The target is the ribosomal processing cysteine protease Prp from Eubacterium: MTNITFYKTNNSFVGFRVLGHSGYAEEGSDIVCAGISVLTINFINSVDSFTNDKFILNENPDKALIEFKFKSKSSEQSQLLFKSLALGLNDLYEENRDFISLDYKEV

The starting binder is a nanobody, numbered sequentially along its chain: DVQLVESGGGSVQAGGSLRLSCAASGKTDSISIMGWFRQAPGKEREGVAAGIWKSDTTYYADSVKGRFTVSLDNAENTVYLQMNSLKPEDTALYYCAARRRFTPDPLEVRDDYYWGQGTQVTVSS

Co-folded model of the target and the binder:
């Protein structure tokens, strides 16, 4: 099961964590993992390409972990990108509830 | 369309230090990852250390944690590798590497990295 957590402060997104393998299929054939990866990598690259916001990543490949946090208050552009990420990941979660958990956490 | 020029290699005794540098030129505006890989004789190329250009995020191979420090200089388009407490097993050809977009696990060898020509580091016992 892949655990997705969005971090929020006062109704603003400040980061996310994706942890664990989905268990949908074997590595290389797992379309649930592929969907999560495409959405998260595209988000990171979009923040990097379209904004000047600074961030920190934490990765552990053995645990299938990617964690993203803004270093400071993010731009409105980054918030829109985050809403887009949340939309896509919520849709994927709704279609794959046996393989994805999705939470929001106030931090 | 990105060119990487390494410098700072050489020979030192075990316990010594070296500082490698790599200057990037050409179309550098979309570079996300810069870092260092190494290849010892008879071994596969392996990731050593890397950083993300717009982030404080750095990555280190377990074998170099606490001894090596990677840093990025925005003003010079340059990545550095400070190598302290060098061991004979650190002997290798060290390559500068760069990538245009972030990808997970930046220390994995990938075909879409830009590579420098390499600089030799030799650590004698």

All structures and outcomes here are predicted by computer, and none has been measured.

What happens when the binder's Ile52, a CDR2 residue that grazes target Leu57, changes to Leu? The substitution is predicted to be harmless but no improvement, so the starting design remains the parent, the design on which the next trial builds. Leu52 rests more fully against Leu57, apparently to little effect.

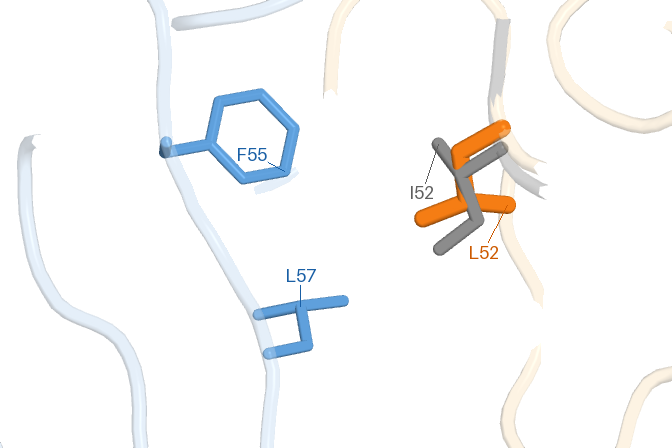
Ile52 to Leu near target Phe55 and Leu57, with the old side chain in gray, the new one in orange and target residues in blue. In every panel, a dashed line is a polar contact in that particular model; a bond that most other predictions lack is treated as absent in the text.

What about Asp56 to Met in CDR2, where Asp lies against target Lys71 and forms a salt bridge with it? The variant ranks far lower and is dropped. It has no reliable modelled pose. Met cannot pair with a charge, but the trouble could also be fitting a long, greasy side chain here.

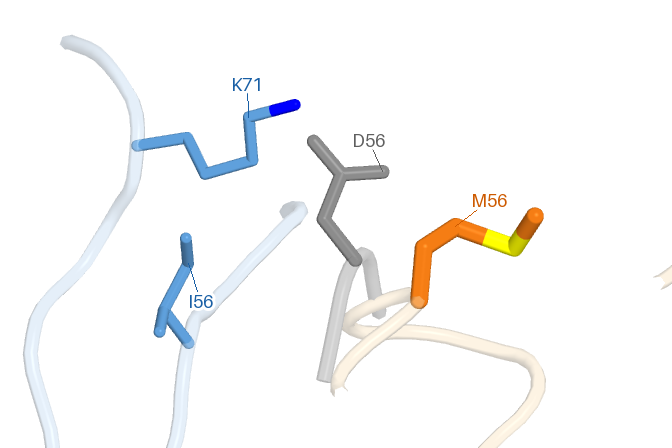
Asp56 to Met, overlaid on the parent's pose, with target Ile56 and Lys71.

How does Phe102 to His fare? This CDR3 ring sits against target Ile44, Leu57 and Glu59, while its backbone hydrogen-bonds to target Asn45. The change is predicted to be very harmful and is discarded. No dependable pose emerges, probably because a smaller, more polar ring suits this largely hydrophobic patch poorly.

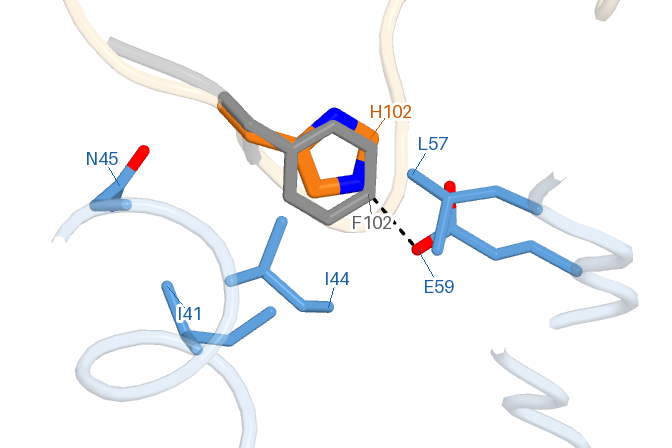
Phe102 to His, with target Ile41, Ile44, Asn45, Leu57 and Glu59.

What follows from combining Ile52 to Val, at the light contact with target Leu57, and Asp56 to Thr, at the salt bridge to target Lys71? The pair is expected to hurt, and the parent stays. Both new residues only brush Leu57, and binder Asp105 leaves target Pro61. Binder Lys54 gains a salt bridge to target Asp48 and contact with target Phe55, which seems not to compensate.

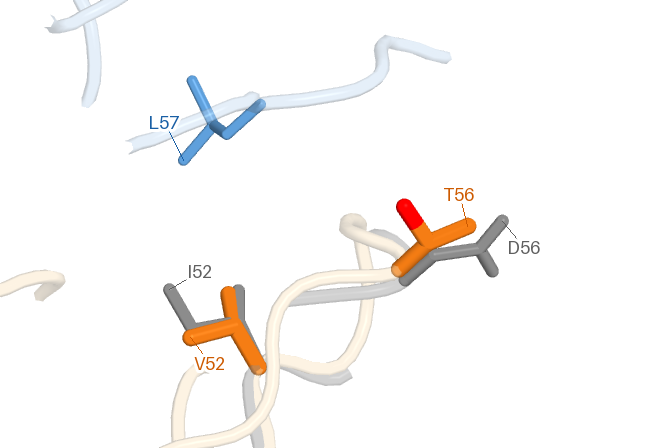
Ile52 to Val and Asp56 to Thr near target Leu57, with the parent overlaid on the new pose.

What do Phe102 to Trp and Thr103 to Val do together? Phe102 covers target Ile44, Leu57 and Glu59, while Thr103 has no lasting contact. The result is computed to be favorable and becomes the parent. Trp102 keeps the old contacts and also reaches target Ile41 and Ile66, although binder Asp56 no longer nestles against target Lys71. Val103 stays clear of the target, so wider hydrophobic coverage is the likely reason, though this trial does not isolate it.

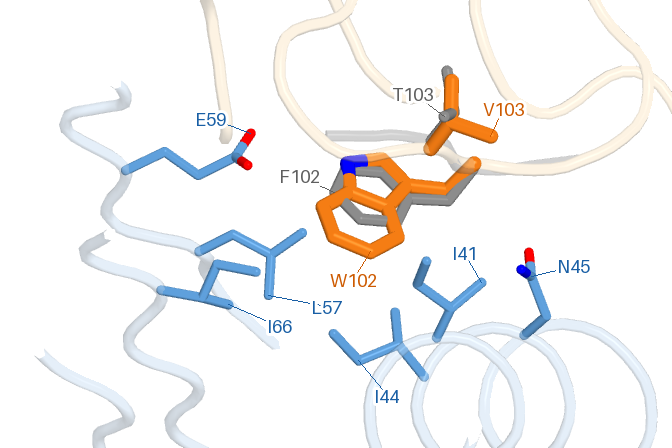
Phe102 to Trp and Thr103 to Val, with target Ile41, Ile44, Asn45, Leu57, Glu59 and Ile66.

What is the effect of Lys54 to Ser with Pro104 to Gly? In CDR2, Lys54 lies on target Asp48 and hydrogen-bonds to its backbone; in CDR3, Pro104 rests on target Ile41 and Ile66. This variant is expected to be a much weaker binder and is set aside. Its pose is uncertain. Ser may be too short to reach, and Gly gives up both hydrophobic surface and rigidity.

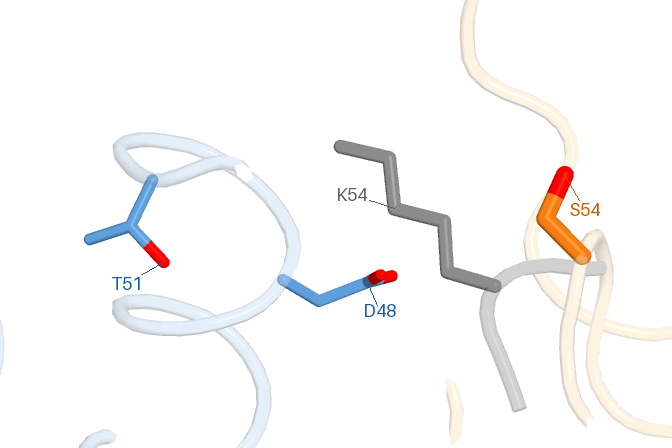
Lys54 to Ser, overlaid on the parent's pose, with target Asp48 and Thr51.

And Lys54 to Pro with Ser55 to Gly? Binder Lys54 touches target Asp48 and Ser55 touches target Phe55, each hydrogen-bonding to its partner's backbone. The pair ranks far below the parent, which is retained. No convincing pose is found. Neither new residue has a hydrogen-bonding side chain, and placing rigid Pro beside flexible Gly may reshape CDR2.

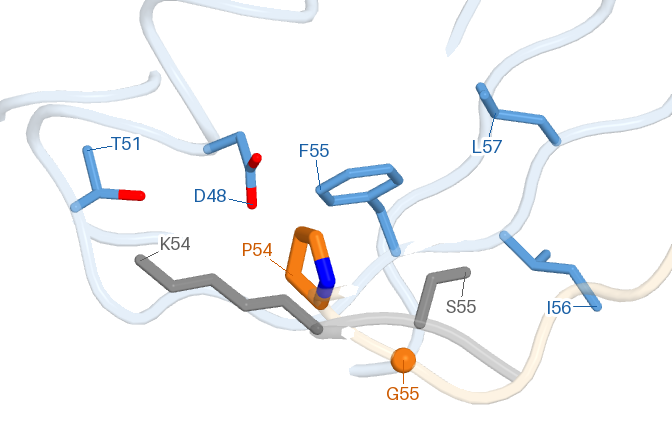
Lys54 to Pro and Ser55 to Gly, overlaid on the parent's pose, with target Asp48, Thr51 and Phe55.

What comes of Trp102 to His and Pro104 to Gln? Both old residues contact target Ile41 and Ile66, and Trp102 also spans target Ile44, Leu57 and Glu59. The combination is computed to be highly unfavorable and is not kept. The binder cannot be placed with confidence, plausibly because polar side chains now face a hydrophobic surface.

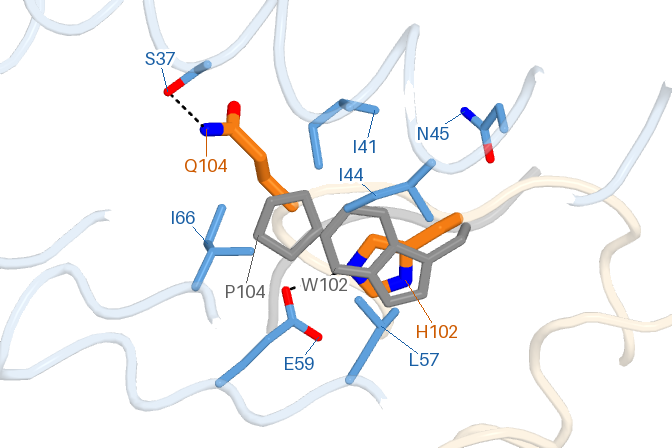
Trp102 to His and Pro104 to Gln, with target Ile41, Ile44, Leu57, Glu59 and Ile66.

How does the design respond to Trp53 to Met in CDR2 and Arg100 to Phe in CDR3, where neither residue steadily touches the target? The substitutions are predicted to be helpful and are carried forward. The new residues make no steady contact either, but binder Trp102 gains a hydrogen bond to target Glu59. The loops may settle differently, though the contacts do not show how or which substitution matters.

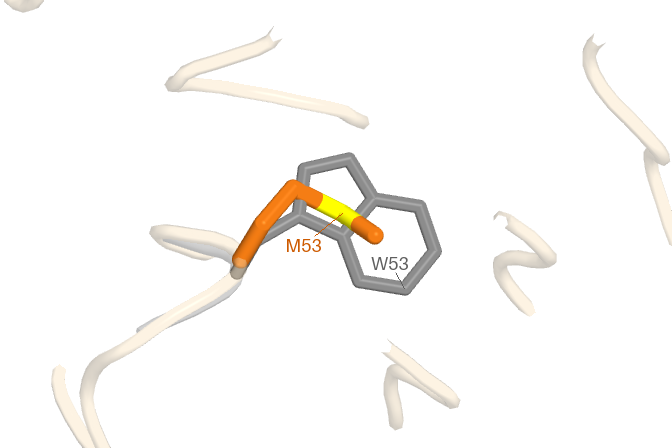
Trp53 to Met, with no target residue near enough to draw.

What does Ile52 to Leu do in this parent, where Ile52 leans on target Phe55 and Leu57? It is expected to help, and the variant becomes the parent. Leu52 lies against Phe55 alone, and binder Lys54 gains a hydrogen bond to the backbone of target Thr51. Leu's different branching may seat CDR2 better. The same substitution was neutral earlier, so its value seems to depend on its surroundings.

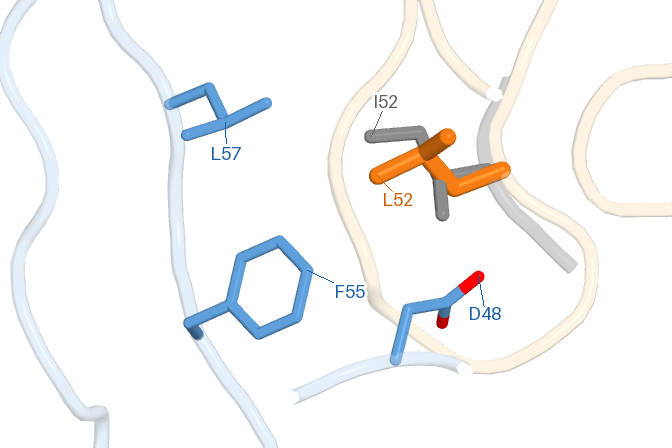
Ile52 to Leu, with target Asp48, Phe55 and Leu57.

What if Ser32 to Gly accompanies Asp56 to Gly? Ser32, in CDR1, hydrogen-bonds to target Asp48, and Asp56 forms the salt bridge to target Lys71. The pair is predicted to be harmless, with no gain, so the parent stands. Gly32 only skims Asp48, Gly56 has no steady contact, and binder Thr57 loses its hydrogen bond to the backbone of target Leu57. These polar links appear dispensable here, so the lost salt bridge may not explain the earlier result with Met56.

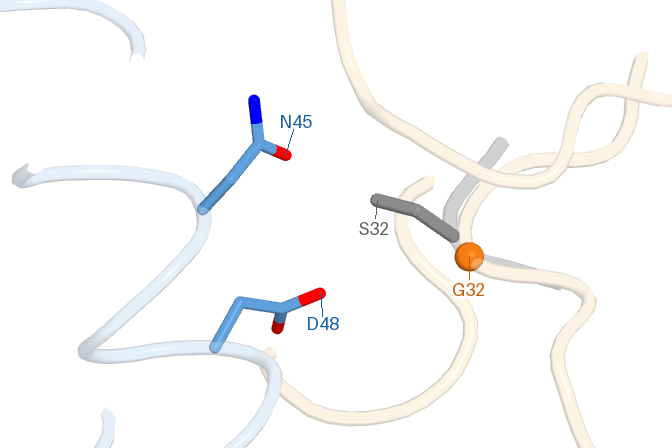
Ser32 to Gly, with target Asn45 and Asp48.

Where do Ser55 to Val and Asp105 to Lys lead? Ser55 touches target Phe55 and bonds to its backbone, while Asp105, in CDR3, rests on target Pro61 and bonds through its own backbone to target Glu59. The variant ranks lower and is left behind. Val55 contacts target Lys54 and Phe55, and Lys105 still meets Pro61. Both hydrogen bonds vanish, however, as does the one from binder Trp102 to Glu59, and these losses may account for the decline.

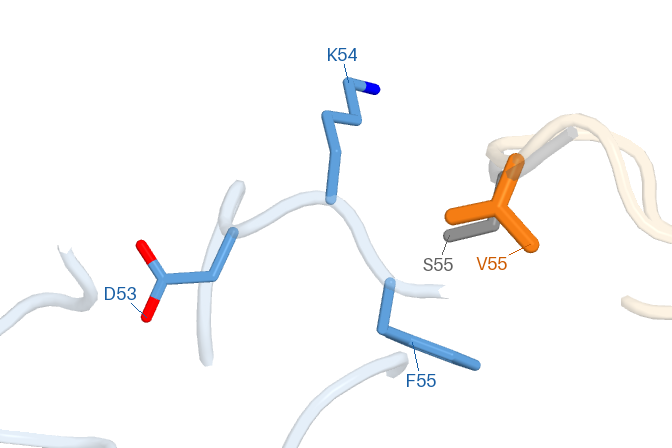
Ser55 to Val, with target Asp53, Lys54 and Phe55.

What does Ser55 to Gly do by itself at that contact with target Phe55? It is computed to be unfavorable, so Ser stays. Gly55 hardly reaches Phe55, and the hydrogen bond is gone. Ser's small hydroxyl side chain probably helps fasten CDR2 to this target strand.

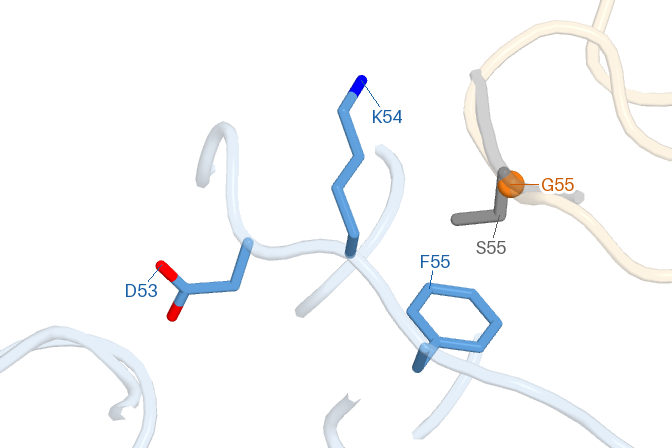
Ser55 to Gly, with target Asp53, Lys54 and Phe55.

How about Tyr59 to His in CDR2, where Tyr both lies against target Glu59 and hydrogen-bonds to it? The variant is expected to be a weaker binder and is not adopted. His59 keeps the bond but loses the packing, and binder Lys54 lets go of the backbone of target Thr51. The larger ring seems to matter beyond its hydrogen bond.

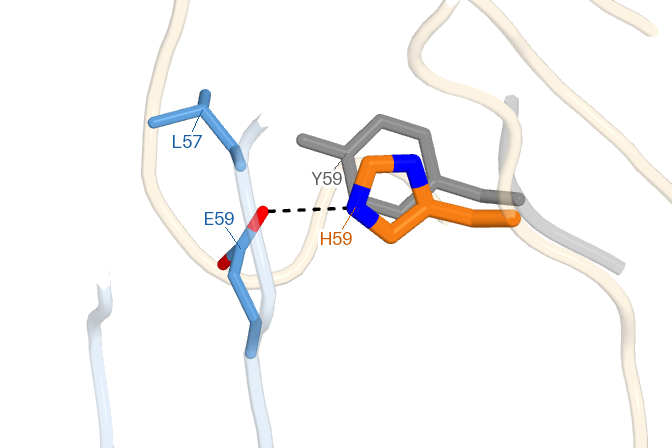
Tyr59 to His, with target Leu57 and Glu59.

What results from Trp102 to Ser with Asp105 to Gly? Trp102 covers target Ile41, Ile44 and Leu57, Asp105 touches target Pro61, and both bond to target Glu59. The pair is expected to hurt badly and is rejected. The binder shifts: Ser102 and Val103 bond to target Asn45, Val103 meets Ile44, and Gly105 only grazes Glu59. Several CDR2 contacts disappear, including the bond from binder Tyr59 to Glu59. Small residues probably cannot replace the ring's broad hydrophobic contact.

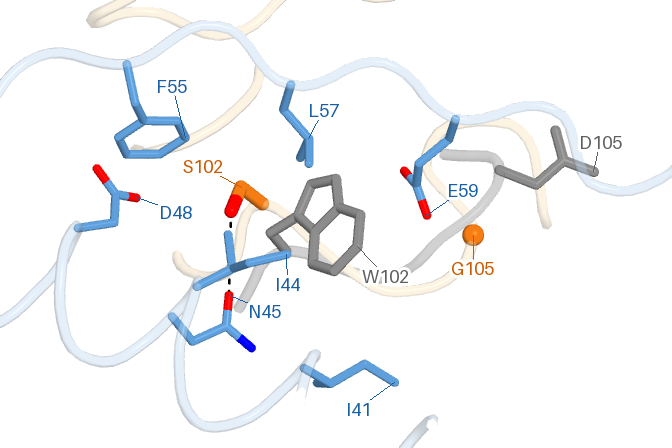
Trp102 to Ser and Asp105 to Gly, with target Ile41, Ile44, Asn45, Leu57 and Glu59.

What happens with Ser32 to Asn and Arg101 to Asp? Ser32 bonds to target Asp48, and Arg101, in CDR3, lies against target Asn45. The pair is predicted to be very harmful, leaving the parent in place. No trustworthy pose results. A new negative charge near Asp48 may be repelled, or Asn32 may crowd the site; the trial cannot separate these.

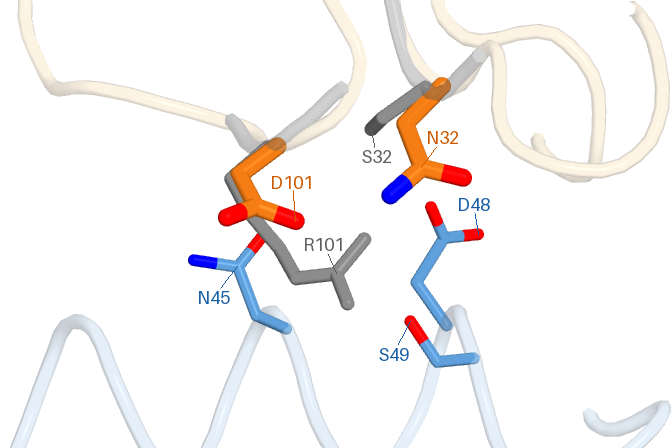
Ser32 to Asn and Arg101 to Asp, with target Asn45, Asp48 and Ser49.

The best design carries Ile52 to Leu, Trp53 to Met, Arg100 to Phe, Phe102 to Trp and Thr103 to Val. It ranks far higher than the start, and its interface is predicted with confidence: DVQLVESGGGSVQAGGSLRLSCAASGKTDSISIMGWFRQAPGKEREGVAAGLMKSDTTYYADSVKGRFTVSLDNAENTVYLQMNSLKPEDTALYYCAARFRWVPDPLEVRDDYYWGQGTQVTVSS

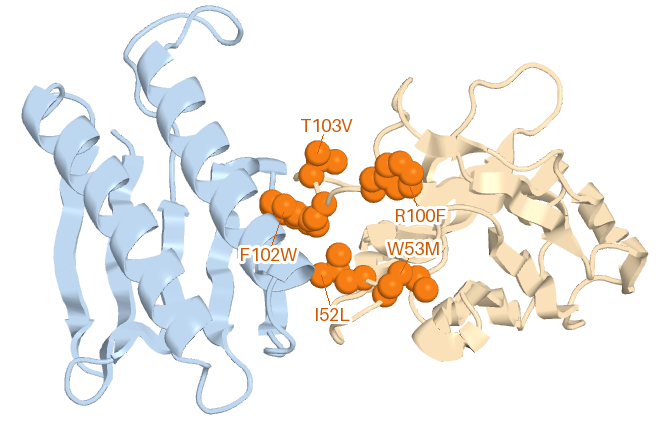
The final complex, with the target in pale blue, the binder in pale orange and side chains that differ from the start as orange spheres.

Against this target, the predictions favor a large aromatic residue at binder position 102, covering target Ile41, Ile44 and Leu57. Trp can also bond to target Glu59, and the best design keeps Pro104 and Asp105 alongside it. In CDR2, they favor Leu52 against target Phe55, Ser55 bonded to that residue's backbone, and Tyr59 against target Glu59. Lys54, reaching the backbone of target Asp48 and Thr51, and Arg101, against target Asn45, also look worth keeping, though each was changed only in pairs.

The predictions disfavor small or polar residues at binder position 102, Gly at 55, Met at 56 and His at 59. Positions 32 and 56 tolerate Gly together, but that does not mean they accept any side chain.